User: The target is a DUF1801 domain-containing protein from Bacteroidota.

Target sequence: MAKTKPTDQNVTDFINAIPHETRRKDGFFILDMMKRITGLEPVIWGPSIIGFGSYHYKYDSGHEGDAPLIAFSPRKQHQVLYVLSNFKGQEELLKKLGKYKTGKVCLYVTRLENIDLEVLEEIVQKAWDHNTK

Starting minibinder sequence: QTEDEKADELYDKEMEKAYKKFKKVGLKDPEIEFLDTYIYYIVTQRGALYNKKLQIKYVKELTEEIVKEVKNQ

Backbone model:
Amino acid sequence: MAKTKPTDQNVTDFINAIPHETRRKDGFFILDMMKRITGLEPVIWGPSIIGFGSYHYKYDSGHEGDAPLIAFSPRKQHQVLYVLSNFKGQEELLKKLGKYKTGKVCLYVTRLENIDLEVLEEIVQKAWDHNTK
Amino acid sequence: QTEDEKADELYDKEMEKAYKKFKKVGLKDPEIEFLDTYIYYIVTQRGALYNKKLQIKYVKELTEEIVKEVKNQ
């Protein structure tokens, strides 16, 4: 889908342009965590999704495209992390995380200081392991 | 309930309608949630930052644009 395709936008410049200090600082923290876990360089997908790795999908309808294996996006009020892959133990880890909200495949956190960062790292690691197997 | 809270609820309800339309044309949850972020970014960057009614209008317009693109694939 053209709206969420890889770009050559510089990731460091993107995060540095975030005006809110906490969003910017937390963005670099998540960036470094995901780089370490994946061993990959980030790519910006669409206007604002910082993704790691990629996979191709093709549905029975014939609709197809590419997507990152894990990703995050800084928003005005929170970080959105694309890490909820329904891996084993996901709910147990979320219960230990701290303050968060979820969508179907997204984890929303307002500030990293409000969560247990070791638990977050475990969530991201398990999502990566699940999505690469 | 304040007027800002009512407007936020209206934005969320419009996004729920968008999610349903995206599912109907065959998109799955990962793509739909990426599109949520795309729509959020465009709506906040097109000068709709302080105008909730305009944000809702753009959600509707972007939803229809995306649905048409998917149907044309």

Expert: Every structure and every effect on binding here is a computational prediction, not a measurement.

User: The first step is E31W, in the binder's second helix. What does it do?

Expert: It makes a much poorer predicted binder. E31 hydrogen-bonds to the target's Y57 and H63 and rests against the Y57 ring. Tryptophan replaces that hydrogen-bond acceptor with a bulky indole, which probably suits this polar spot badly, though the variant cannot be placed reliably enough to show new contacts. The starting design remains the reference, the best design so far.

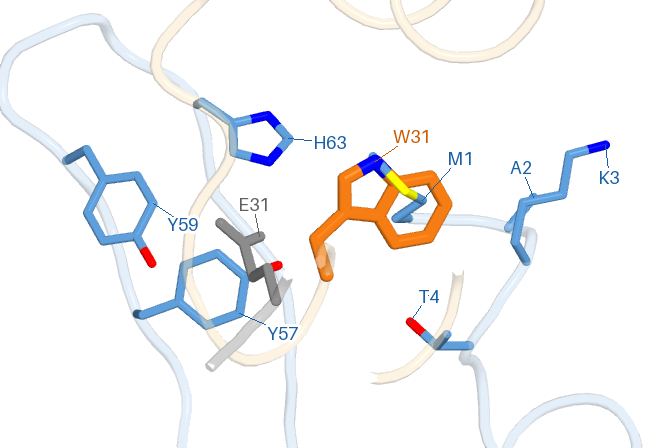
E31W overlaid on the reference pose, with the old side chain gray, the new one orange and target residues, including Y57, Y59 and H63, blue. In every panel, a dashed line is a polar contact in that particular model; the text counts only contacts that most of the models share.

User: What about E33F, on the same helix?

Expert: This is also a far poorer predicted binder, and the mutation is dropped. E33 lies along the target's G103 to C106, hydrogen-bonding to the backbone of K104, V105 and C106, while its own backbone bonds to Y82. The variant has no dependable pose, but a phenyl ring cannot supply a carboxylate's hydrogen bonds, which is the likely problem.

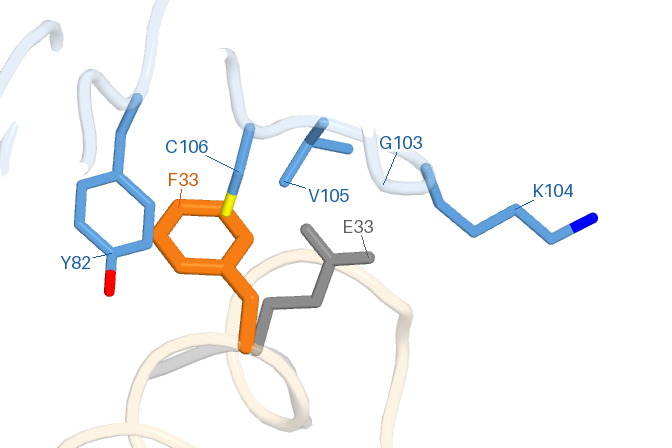
E33F overlaid on the reference pose, beside target Y82 and G103 to C106.

User: And D29K together with F34V?

Expert: The pair gives a much poorer predicted binder, so neither stays. In the reference, D29 leans on the target's K104, and F34 packs against its I49, P68 and Y82. Lysine might repel K104, and valine might be too short for the hydrophobic patch, but the variant's placement is uncertain and the effects cannot be separated.

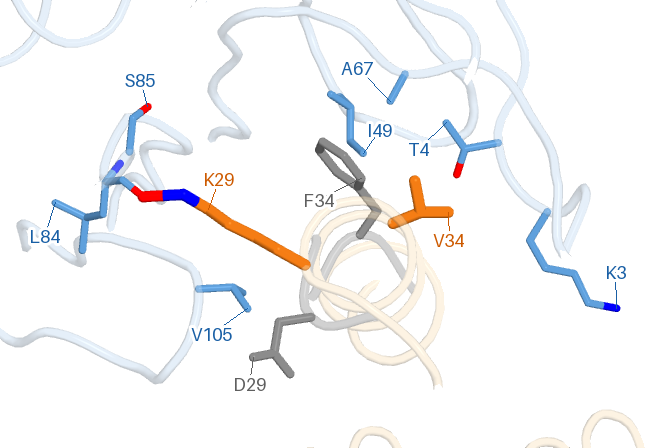
F34V and D29K, with target residues including I49, A67 and V105.

User: How does P30H, near the start of helix 2, fare?

Expert: It yields a better predicted binder. P30 touches only the target's V105. Histidine keeps that contact, packs against Y57 and hydrogen-bonds to Y59, although the binder's Q73 loses its bond to target H63. A polar ring seems well matched to these tyrosines, since it can engage both their rings and their hydroxyls. P30H joins the reference.

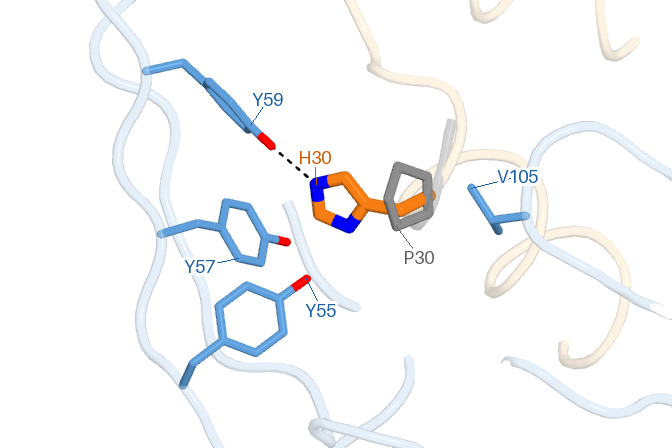
P30H among target Y55, Y57, Y59 and V105.

User: What if that position changes again, with H30R?

Expert: The result is a poorer predicted binder. Arginine still touches the target's V105, but trades Y57 and Y59 for packing against Y55 and hydrogen bonds to Y55 and the backbone of P68 and L69. Meanwhile the binder's E33 loses its bond to target Y82 and its packing against G103 and K104. The longer side chain may reach its new partners at E33's expense. H30 stays.

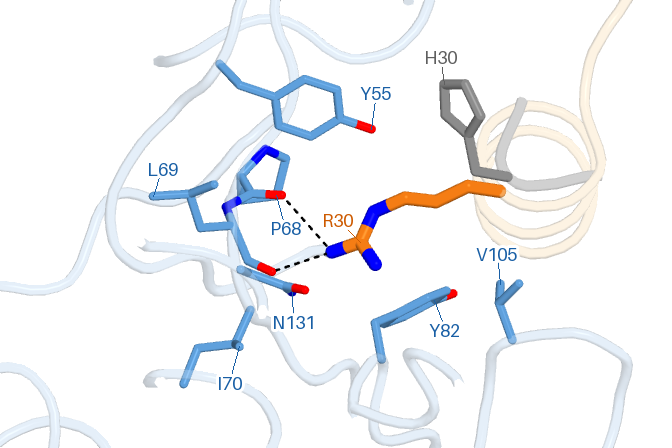
H30R with target residues including Y55, P68, L69 and V105.

User: What happens with K28I and I66D?

Expert: They make a far poorer predicted binder, and both are discarded. K28, in the loop before helix 2, rests on the target's Y59, while I66 in helix 3 meets its M1 and K3. Aspartate removes a hydrophobic surface, and branched isoleucine may fit the loop less well than flexible lysine. With no trustworthy arrangement for the complex, either could be responsible.

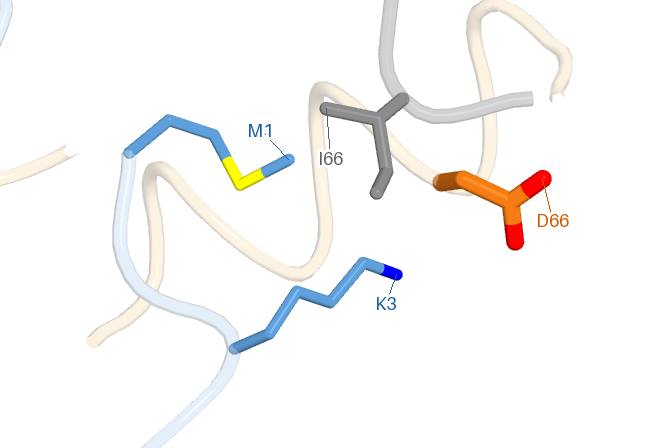
I66D overlaid on the reference pose, near target M1 and K3.

User: And E31P with Y40F, both in helix 2?

Expert: Again the design is a much poorer predicted binder, and the reference holds. E31 bonds to the target's Y57 and H63, while Y40 packs against its R75 and bonds to the K76 backbone. Proline removes the carboxylate and constrains the backbone, and phenylalanine lacks tyrosine's hydroxyl. Both are plausible costs, but the variant's contacts are unresolved.

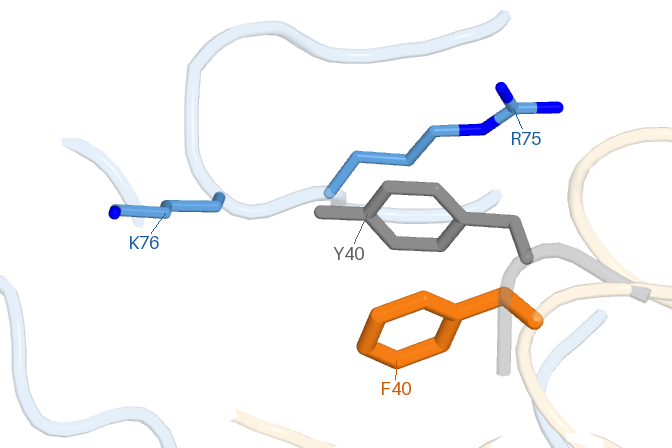
Y40F overlaid on the reference pose, beside target R75 and K76.

User: The next step combines A7Y and F34L. How does it do?

Expert: This one is a better predicted binder, and both mutations carry forward. Position 7, in helix 1, has no consistent target contact before or after. L34 keeps the target's I49 and Y82 but lets go of P68, and the binder's H30 gains a hydrogen bond to target Y55. Leucine apparently covers enough of the hydrophobic patch, though neither mutation can be credited alone.

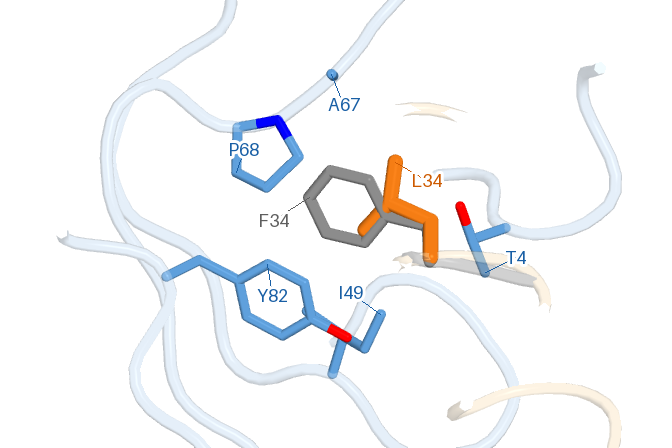
F34L with target residues including I49, P68 and Y82.

User: What does Y38E do, further along helix 2?

Expert: It produces a poorer predicted binder, so Y38 is retained. Tyrosine packs against the target's K3 and P47, whereas glutamate meets T4, P47 and I49. The binder's L35 loses target M1 and K3, and its E69 loses a salt bridge to K3. Its I42 and I66 pick up contacts at the target's N-terminus, but seemingly too little to compensate. The aromatic ring may help hold K3 in place.

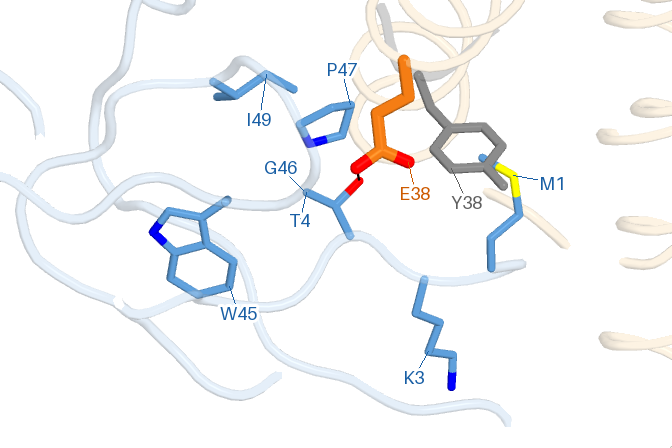
Y38E with target residues including K3, T4, P47 and I49.

User: How about G26L plus D29W?

Expert: A far poorer predicted binder results, and neither is kept. G26, in the loop, only grazes the target's H63, and D29 sits against its K104. No convincing docked structure emerges for the variant. The loop may need glycine's flexibility, or tryptophan may crowd the start of helix 2.

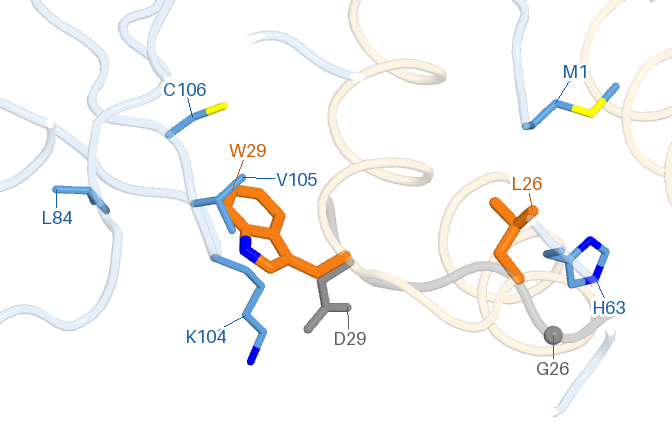
D29W and G26L overlaid on the reference pose, with target residues including H63 and K104.

User: And Y11W in helix 1 with K68E in helix 3?

Expert: Together they give a better predicted binder, which becomes the reference. Neither position touches the target consistently, before or after, so the contacts do not explain the gain.

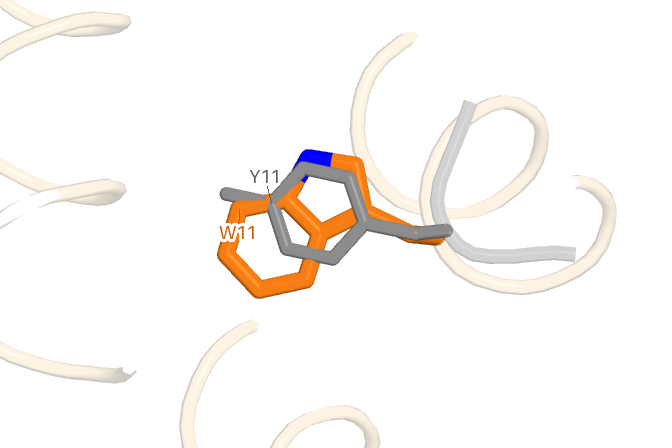
Y11W, with no target residue close enough to draw.

User: What comes of pairing H30R with T37S?

Expert: That design is a much poorer predicted binder and is set aside. H30 bonds to the target's Y55 and Y59 and packs against Y57, whereas arginine bonds only to the P68 backbone. S37 preserves threonine's packing against target I49 and its bonds to R75 and Y82. The binder also gains contacts with target Y59 and H63 elsewhere. Losing histidine's tyrosine contacts fits the earlier H30R result, but T37S may add to the cost.

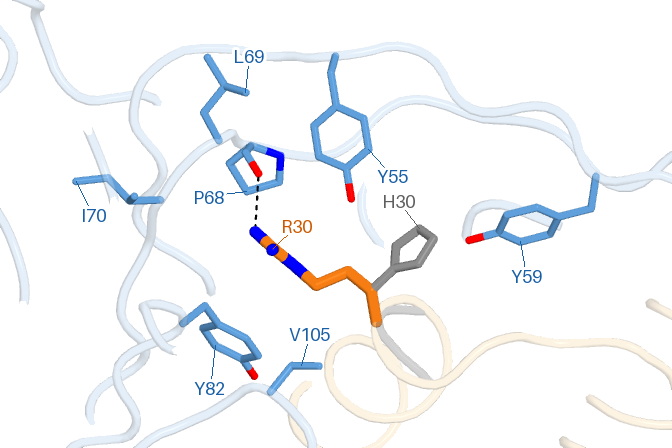
H30R with target residues including Y55, Y59 and P68.

User: What is the effect of E31S?

Expert: It leaves a far poorer predicted binder, so E31 stays. Serine still hydrogen-bonds to the target's Y57, and now bonds to and touches Y59, but the H63 bond and Y57 packing disappear. The binder's H30 also loses Y57 and Y59. Given the tryptophan result too, glutamate's reach and charge probably help organize this corner of the interface.

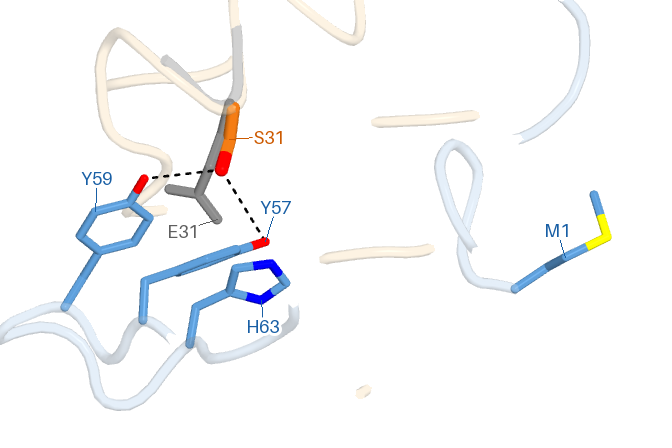
E31S with target M1, Y57, Y59 and H63.

User: And L27H, in the loop before helix 2?

Expert: The variant is a much poorer predicted binder, and L27 is kept. Leucine only brushes the target's M1 and H63, and the histidine version finds no clear position on the target. Such light contacts hardly explain so large a drop, although leucine might support the binder's own loop.

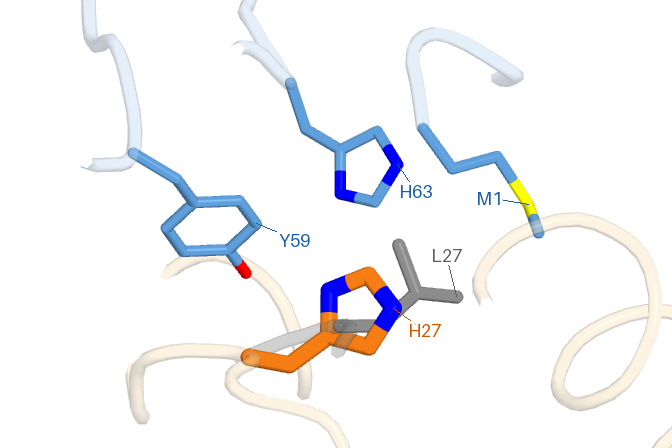
L27H overlaid on the reference pose, near target M1, Y59 and H63.

User: How does E14Q, in helix 1, turn out?

Expert: It gives a better predicted binder and enters the reference. Neither glutamate nor glutamine has a lasting target contact here. Elsewhere, the binder's Y40 switches from the target's K76 backbone to hydrogen bonds with the backbone and side chain of Q77, and the binder's D4 backbone also bonds to Q77. Removing the charge may act indirectly, by changing how the helices settle.

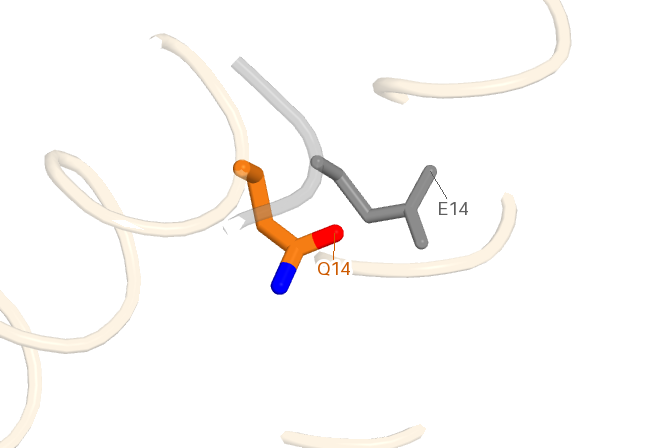
E14Q, with no target residue within drawing range.

User: What about E33D?

Expert: That makes a poorer predicted binder, so E33 remains. Aspartate keeps the bonds to the target's K104 to C106 backbone, but loses G103 and packs against Y82 without the backbone hydrogen bond. The binder's Y19 and E31 gain packing against target K104 and H63, respectively. Keeping the carboxylate may be why the drop is milder than with phenylalanine, while glutamate's extra length seems to span the site better.

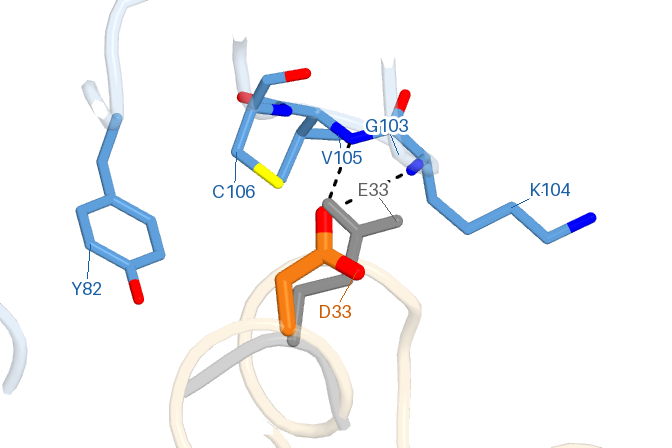
E33D beside target Y82 and G103 to C106.

User: Which design is best overall, and what does this target want from a binder?

Expert: The best carries A7Y, Y11W, E14Q, P30H, F34L and K68E. It is a far better predicted binder than the start, with a confidently modelled interface.

Final sequence: QTEDEKYDELWDKQMEKAYKKFKKVGLKDHEIELLDTYIYYIVTQRGALYNKKLQIKYVKELTEEIVEEVKNQ

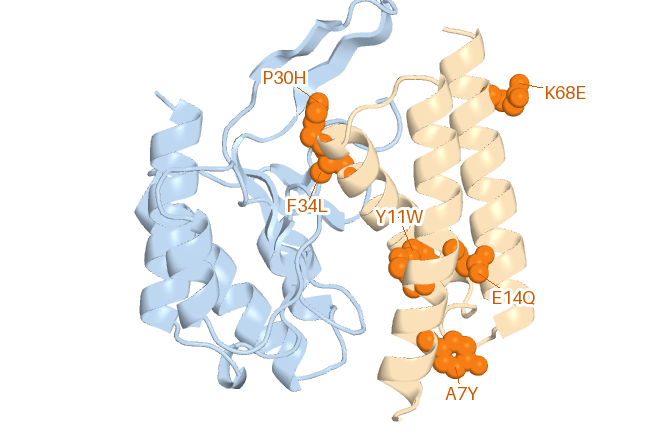
The whole final complex, with the target pale blue, the binder pale orange and side chains that differ from the start as orange spheres.

The predictions favor an interface carried by the binder's second helix. They prefer glutamate at 33 to grip the target's K104 to C106 backbone, glutamate at 31 beside its Y57, and histidine at 30 among its Y55, Y57 and Y59. Position 34 suits leucine or phenylalanine against target I49 and Y82, and position 38 suits tyrosine against target K3 and P47. The binder's D36, T37 and Y40 form polar contacts around target R75, Q77 and Y82, though no step tests them alone. Changes away from the interface can also help, for less clear reasons.

The predictions disfavor bulky aromatics or shorter side chains at binder positions 31 and 33, arginine at 30, glutamate at 38 and histidine at 27. On the weaker evidence of paired mutations, they also favor leaving G26, K28, D29 and I66 as they are.